# Recognizing ribosomal protein eL19 with a helical minibinder

One arginine stands out on the target, large ribosomal subunit protein eL19 from a Candidatus Bathyarchaeota archaeon. It projects from a helix and offers two kinds of chemistry: a hydrocarbon stem to pack against and a charged tip for salt bridges and hydrogen bonds. The starting design, a three-helix minibinder of 80 residues, engages both.

Target sequence: MLKLTNQKRLAADIMKIGKSRVWINPERVEDVEEVITRAEIRGLINDGVIQALPQKGISRGRARIRHLQKKKGRRRGHGSRSGGKTSLLSKKKRWAIKIRAIRKRLKVLVDSRVIQRSTYRRLYLLSKGGVFDNVRQVEQYIEANQLARRRSIG

Starting binder sequence: MSPEERRKLALLEEARRLALELMAKVHRAERDPRLERRYMRIARKGVREYMRIRWLVRSGEASEEEVRRALRRLERVLRE

Backbone model:
Amino acid sequence: MLKLTNQKRLAADIMKIGKSRVWINPERVEDVEEVITRAEIRGLINDGVIQALPQKGISRGRARIRHLQKKKGRRRGHGSRSGGKTSLLSKKKRWAIKIRAIRKRLKVLVDSRVIQRSTYRRLYLLSKGGVFDNVRQVEQYIEANQLARRRSIG
Amino acid sequence: MSPEERRKLALLEEARRLALELMAKVHRAERDPRLERRYMRIARKGVREYMRIRWLVRSGEASEEEVRRALRRLERVLRE
């Protein structure tokens, strides 16, 4: 139910702290569960939804030295990179390309007054949630629901 | 892919359809600001449920029954 393992791991990696020091706002757990990408996790960190707890009175000197050695690739890479780095990067990059394309199209439509601002915000929400796989699905949705206000043109 | 994984993917696709239906109610209520605001609140809840279902399916850790339970929550949101 409260399975935030992946989100905690990503946050710990981004903040460069142990997973035990990752704090997640219990009131916003639902929002944290919904995010998967590092960019979204970083946004939550910036918002204060995910924070780094202070150390519990144990020196991290040795742990930091080991962590730095692993990051430099001397003994081994970070576990999150061992076999799936290229696959992970491709998935993250494909998501960014997809979401940017959708957002760009939505921006054009709202700026040219083809859709209302309220419709733009609704479609932005859907796209951020991953409901649309590409721009074509967004356009099909717009046609299906008659969201374009240019009926006289059409 | 296993039969269970295929069934979970089908449940995720159904969740996608339901989330789009919720937003369609918001579009149809656009001319009544109070109703639109209420439906938008409901639609946000529905999109959040969809994202949870997507996470459950993509993580591979959830059982098919857990995914079905989440889908039933989304179905209840649609009926509000």

Every structure and every gain or loss in binding described here comes from computation, not experiment.

The arginine is Arg122, and around it gather the binder's Met23, Val26, His27, Glu30, Glu36 and Met40. Further along the site, binder Leu20 rests on a hydrophobic patch formed by the target's Leu126, Val131, Phe132 and Tyr141, while binder Arg16 and Tyr50 reach the target loop containing Gly130 and Val131.

Each round mutates the best binder so far, called the reference. Residues numbered above 80 belong to the target, and the rest belong to the binder unless stated otherwise.

## Round 1: Glu49→Pro

Glu49→Pro underperforms the starting design in silico. Glu49, in helix 2, has no lasting contact with the target, yet the proline variant cannot be placed with confidence. Proline lacks the backbone NH that a helix needs, so it probably distorts the support for neighboring Tyr50.

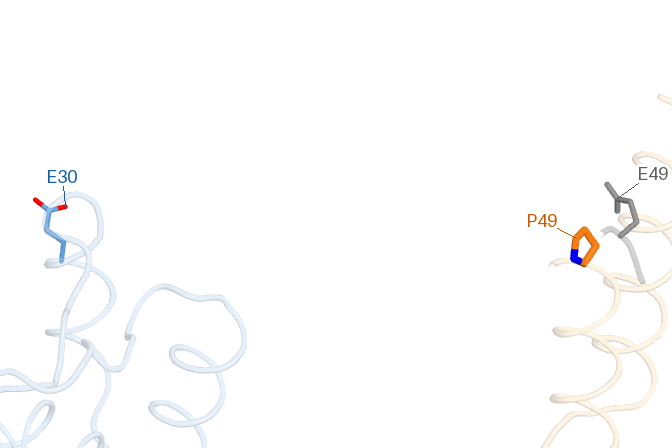
Glu49→Pro with target Glu30, showing the old side chain in gray, the new one in orange and the target residue in blue. Here and below, any dashes link polar atoms that lie close in one sampled model; a bond that most other predictions lack is treated as absent in the text.

## Round 2: Val26→Glu

With Val26→Glu, the binder underperforms in silico. Val26 lies against Arg122 from helix 1, and its replacement leaves the binding mode uncertain. An acid beside an arginine looks attractive, but this one may be poorly placed to pair with a residue that Glu30 and Glu36 already engage.

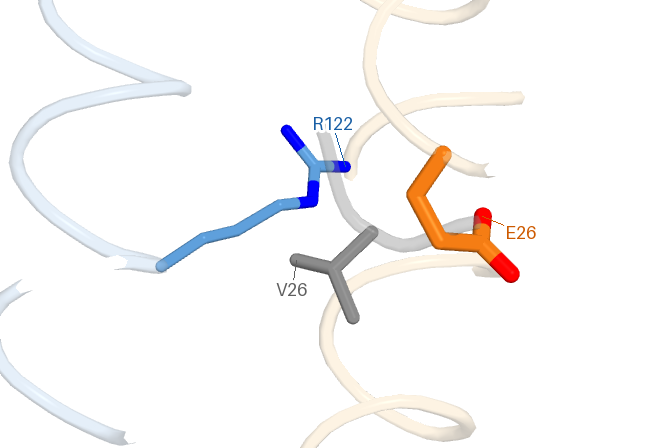
Val26→Glu beside target Arg122.

## Round 3: Leu20→Phe + Arg48→His + Tyr50→Thr

The combination Leu20→Phe + Arg48→His + Tyr50→Thr underperforms in silico and yields no reliable complex. Phenylalanine may be too bulky for Leu20's place on the hydrophobic patch, and threonine is probably too short to reproduce Tyr50's hydrogen bond to the Gly130 backbone. Arg48 has no regular partner on the target, but the three effects cannot be separated.

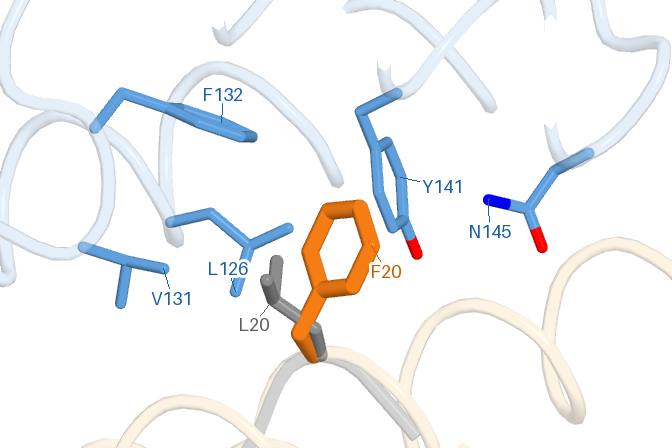
Leu20→Phe, overlaid on the reference pose, with target Leu126, Val131, Phe132, Tyr141 and Asn145.

## Round 4: Arg48→Ala + Arg52→Asn + Glu61→Asp

Arg48→Ala + Arg52→Asn + Glu61→Asp roughly matches the reference in silico and is not adopted. Of these residues in helix 2 and the following loop, only Arg52 even grazes the target, at the target's Met1, and no replacement makes a steady contact. The binder shifts and brings Arg54 against Trp95, with no evident benefit.

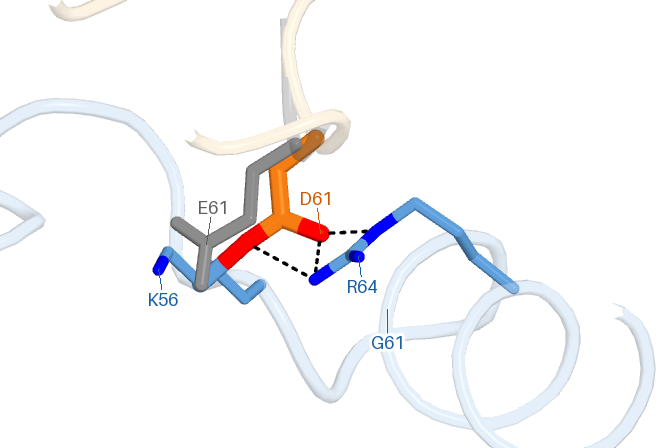
Glu61→Asp, with the old binder overlaid on the new pose, and target Lys56, Gly61 and Arg64.

## Round 5: Glu36→Asn

On its own, Glu36→Asn underperforms in silico. From helix 2, Glu36 lies along Arg122 and forms a salt bridge with it, whereas the variant has no well-defined pose. Asparagine is neutral and shorter, so it plausibly gives up the ion pair without reaching far enough to offer a substitute.

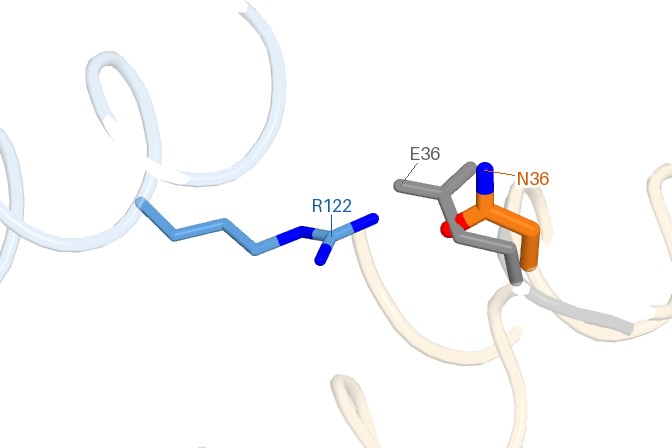
Glu36→Asn, overlaid on the reference pose, with target Arg122.

## Round 6: Leu20→Ile + Glu36→Arg + Arg58→Tyr + Glu61→Asn

The variant carrying Leu20→Ile + Glu36→Arg + Arg58→Tyr + Glu61→Asn underperforms in silico, and its placement is uncertain. Arg36 would face Arg122 with a like charge, and β-branched isoleucine may fit the hydrophobic patch less well than leucine. Either could explain the loss. Positions 58 and 61, with no stable contacts in the reference, are less likely causes.

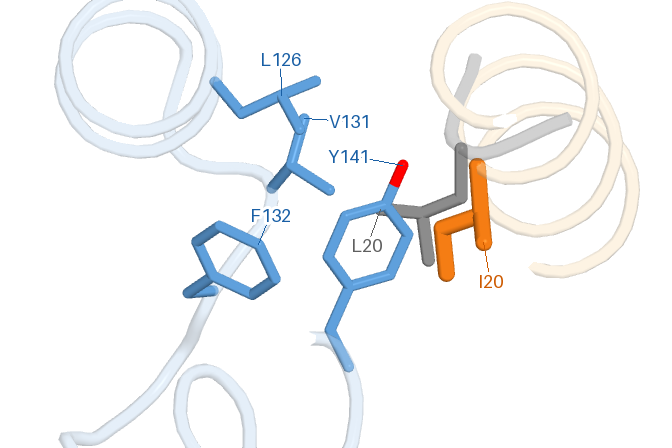
Leu20→Ile, overlaid on the reference pose, with target Leu126, Val131, Phe132 and Tyr141.

## Round 7: Arg16→Lys + Glu30→Arg + Glu49→Gln + Arg54→Lys

Together, Arg16→Lys + Glu30→Arg + Glu49→Gln + Arg54→Lys underperform in silico and leave no trustworthy pose. Reversing the charge of loop residue Glu30 removes a salt-bridge partner of Arg122, and lysine may not sustain Arg16's hydrogen bonds to Gln137 and the Val131 backbone. Lys54 preserves a positive charge that sits near Lys98 in the reference, while Glu49 has no steady contact to lose. No single mutation can be blamed.

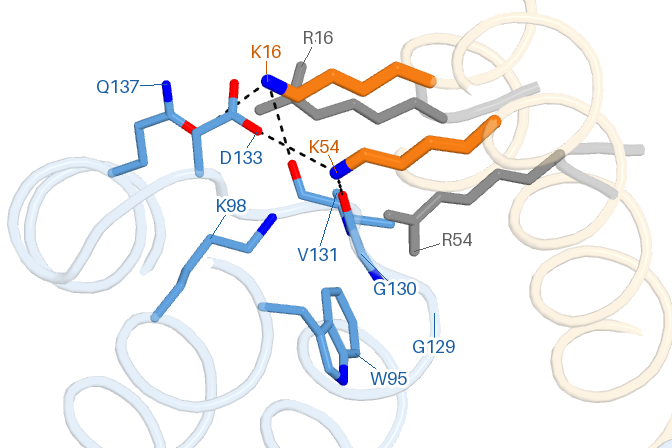
Arg54→Lys + Arg16→Lys with target residues including Lys98, Gly130, Val131 and Gln137.

## Round 8: Met51→Arg

Met51→Arg outperforms the starting design in silico by a wide margin and becomes the reference. Met51, in helix 2, rests against Gly129. The arginine only brushes that residue, and the binder settles into a shifted pose. A polar side chain may suit this spot better, but the contacts do not explain so large a gain.

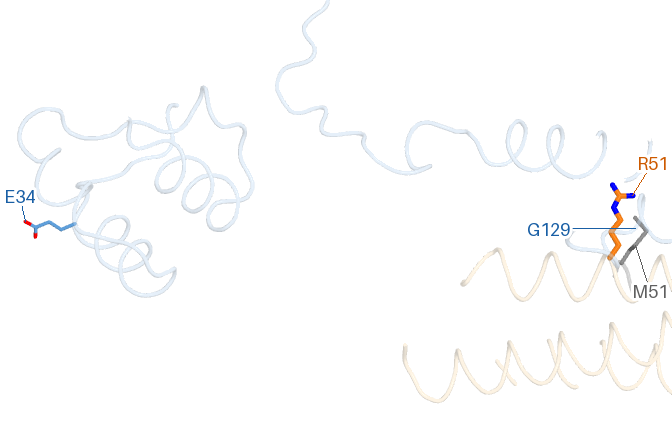
Met51→Arg with target Glu34 and Gly129.

## Round 9: His27→Tyr + Glu36→Gln + Tyr50→Ile + Arg58→Gln

His27→Tyr + Glu36→Gln + Tyr50→Ile + Arg58→Gln severely underperforms the new reference in silico, with no dependable pose. His27 fits among Arg122, Tyr141, Asn145 and Leu147 and hydrogen-bonds to Tyr141, in a niche that tyrosine may overfill. The variant also gives up Glu36's charge beside Arg122 and Tyr50's ring against Gly130 and Val131, so the damage may be shared. Arg58 has no persistent contact.

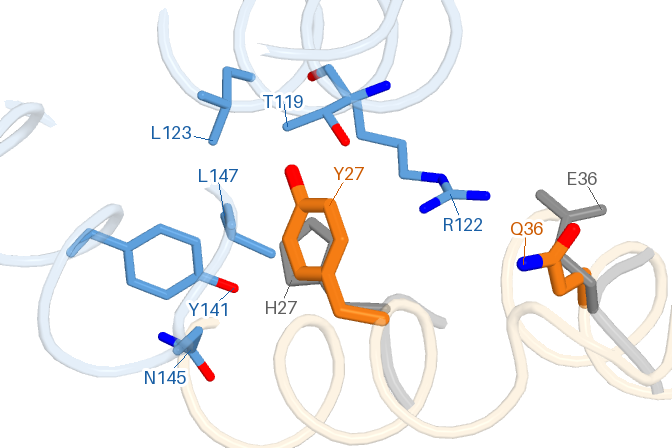
His27→Tyr + Glu36→Gln, overlaid on the reference pose, with target residues including Arg122, Tyr141, Asn145 and Leu147.

## Round 10: Ala24→Leu + Val26→Ala + Glu36→Tyr

In silico, Ala24→Leu + Val26→Ala + Glu36→Tyr outperforms the reference, and all three mutations are carried forward. Where Ala24 of helix 1 offers a backbone hydrogen bond to Tyr141, leucine packs against Tyr141 and Asn145. Ala26 largely withdraws from Arg122, and Tyr36 meets that arginine with a hydrogen bond in place of the salt bridge. Meanwhile Glu30 gains a hydrogen bond to Ser118, and His27 loses its hold on Tyr141.

The credit cannot be divided, but position 36 evidently can do without a charge in this setting. Tyrosine may have the reach that asparagine lacks.

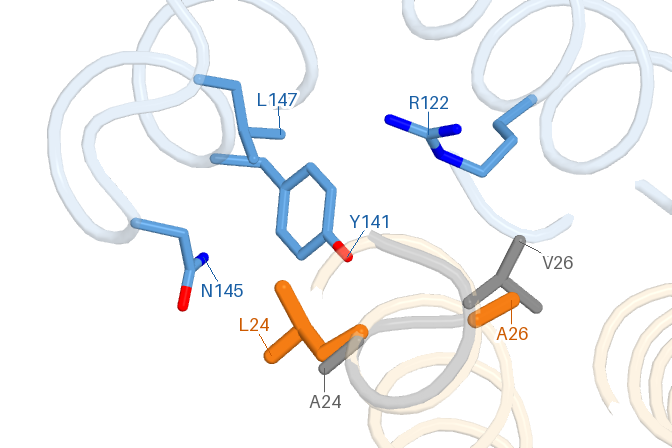
Ala24→Leu + Val26→Ala, with the old binder overlaid on the new pose, and target Arg122, Tyr141, Asn145 and Leu147.

## Round 11: Leu22→Phe

The single mutation Leu22→Phe underperforms heavily in silico. Leu22 makes no sustained contact with the target, so lost contacts do not explain why the pose becomes uncertain. The larger ring may disturb the packing of helix 1 within the binder.

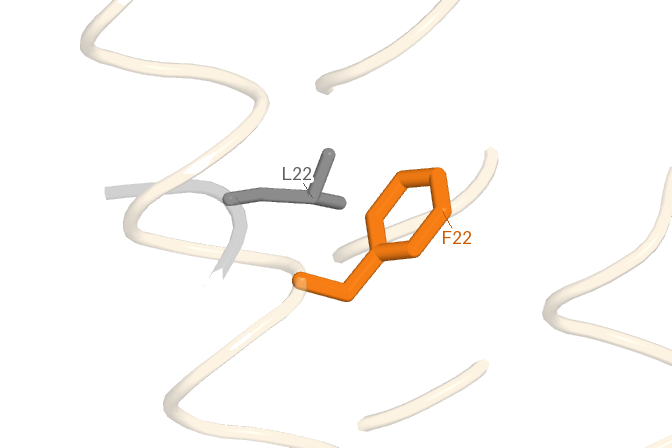
Leu22→Phe, with no target residue close enough to draw.

## Round 12: Leu24→Phe + His27→Ser + Arg51→Lys + Glu61→Ala

With Leu24→Phe + His27→Ser + Arg51→Lys + Glu61→Ala, the binder greatly underperforms in silico and cannot be positioned reliably. Serine is probably too small to replace His27, which now hydrogen-bonds to Arg122 and packs against it and Leu147. Phenylalanine may crowd Tyr141 and Asn145, and lysine may not mimic Arg51, which by now rests on Gly129. Glu61 has no steady contact, and the individual costs remain unresolved.

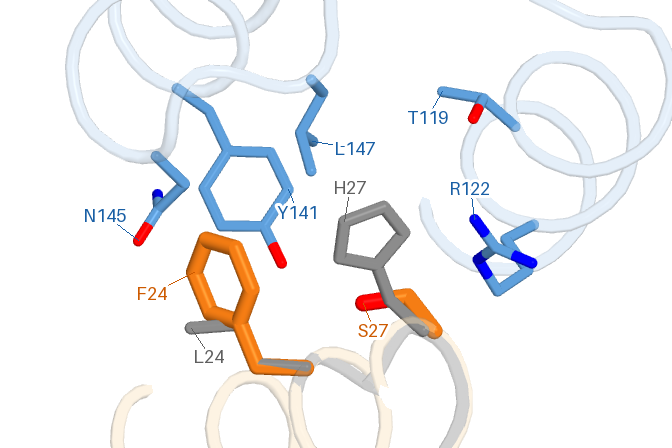
Leu24→Phe + His27→Ser, overlaid on the reference pose, with target Thr119, Arg122, Tyr141, Asn145 and Leu147.

## Round 13: Arg28→Lys

Arg28→Lys performs about level with the reference in silico and is not kept. Although position 28 adjoins His27 in helix 1, neither side chain engages the target consistently, and the charge is unchanged.

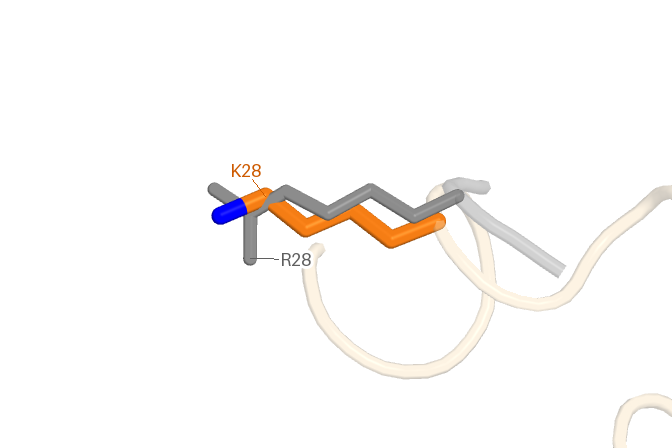
Arg28→Lys, with no target residue within drawing range.

## Round 14: Glu13→Arg + Ala19→Leu + Leu74→Phe + Glu80→Gln

The set Glu13→Arg + Ala19→Leu + Leu74→Phe + Glu80→Gln outperforms in silico and defines the next reference. Ala19, in helix 1, scarcely reaches Leu126, whereas leucine packs against it. The pose shifts, bringing Met23 and Val47 onto Leu125 and Arg16 onto Val131, while Leu20 leaves Phe132 and Leu24 leaves Tyr141.

Positions 13, 74 and 80 have no stable target contact before or after. Better hydrophobic coverage by Leu19 is therefore a plausible explanation, though no variant tests it alone.

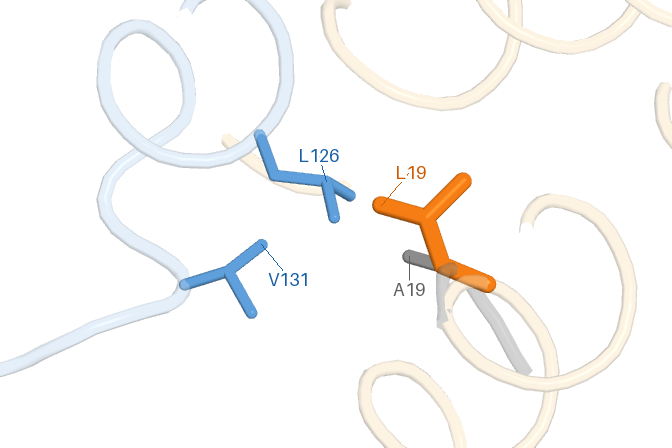
Ala19→Leu, with the old binder overlaid on the new pose, and target Leu126 and Val131.

## Round 15: Glu30→Tyr + Tyr50→Ile + Arg54→Ile

Glu30→Tyr + Tyr50→Ile + Arg54→Ile underperforms in silico by a large margin. Tyr30 keeps neither the salt bridge to Arg122 nor the hydrogen bond to Ser118. Ile50 still touches Gly129 but loses Val131. Ile54 removes the like charge near Lys98 and stays against Gly130, but its side chain cannot hydrogen-bond to that backbone as Arg54 does.

Elsewhere, Tyr36 loses its bond to Arg122. Arg16 switches from the backbone of Val131 to that of Gly130 and pairs with Asp133, and Leu19 reaches Val131. These gains apparently fail to offset the losses at both ends of the site.

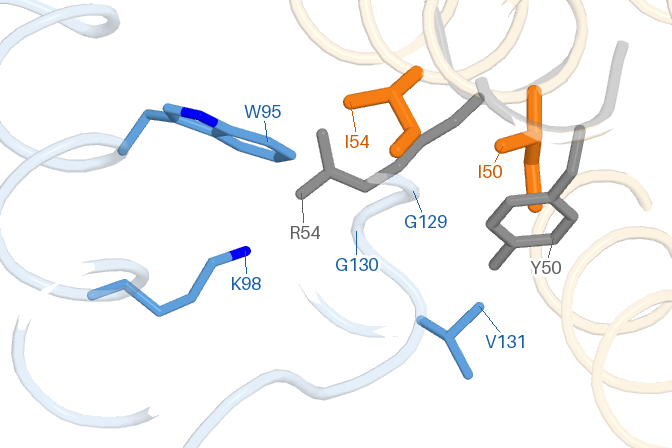
Arg54→Ile + Tyr50→Ile with target Trp95, Lys98, Gly129, Gly130 and Val131.

## Round 16: Arg72→Glu

Arg72→Glu makes little difference in silico, and the reference stands. Neither residue at this helix 3 position holds a contact with the target, which probably explains why even a charge reversal is tolerated.

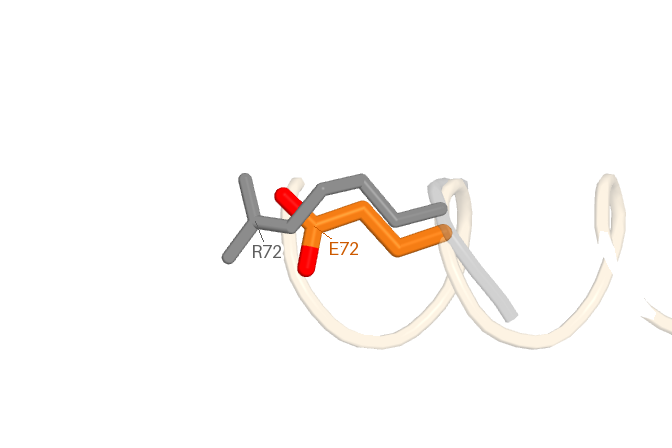
Arg72→Glu, with no target residue near enough to show.

## Round 17: Ile53→Val

Ile53→Val is about on a par with the reference in silico and is not retained. Both side chains are hydrophobic and β-branched, and neither engages the target steadily from this position in helix 2.

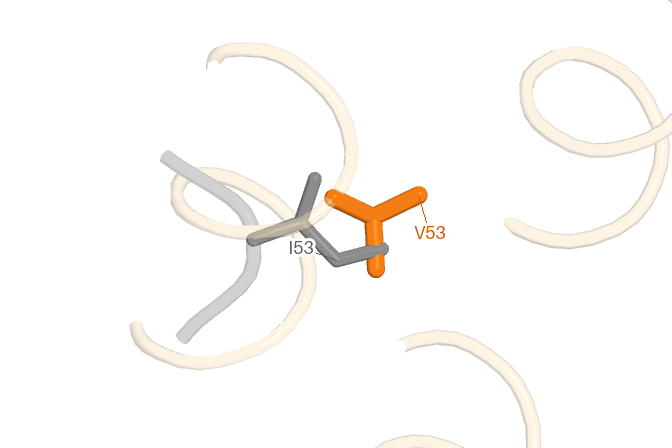
Ile53→Val, with no target residue close enough to appear.

## What the target favors

The best design comes from round 14 and far outperforms the start in silico, with a confidently predicted interface. It carries Glu13→Arg + Ala19→Leu + Ala24→Leu + Val26→Ala + Glu36→Tyr + Met51→Arg + Leu74→Phe + Glu80→Gln.

Final binder sequence: MSPEERRKLALLREARRLLLELMLKAHRAERDPRLYRRYMRIARKGVREYRRIRWLVRSGEASEEEVRRALRRFERVLRQ

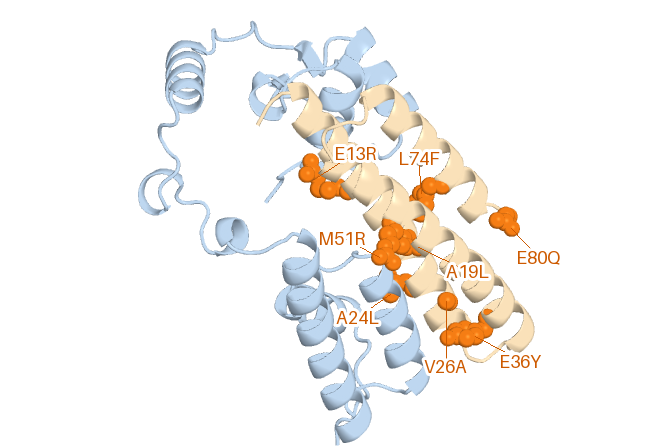
The final complex, with the target in pale blue, the binder in pale orange and side chains that differ from the start as orange spheres.

The predictions favor a binder that surrounds Arg122, with an acid at position 30, hydrogen-bonding rings at His27 and Tyr36, and nonpolar packing from Met23 and Met40. Next to this cluster they favor aliphatic side chains: Leu19 and Leu20 on Leu126, Leu24 against Asn145, and Val47 on Leu125, where Arg44 also packs. From Gly129 to Val131 they favor long side chains with polar ends, Arg16 and Arg54 bonding to the backbone while Tyr50 and Arg51 lie against this stretch. Arg51 is the only replacement shown to improve predicted binding on its own.

The predictions disfavor proline at 49, phenylalanine at 22, glutamate at 26 and asparagine at 36. With less certainty, because these mutations come in groups, they also argue against positive charges facing Arg122 and against replacing Leu20, His27, Glu30 or Tyr50.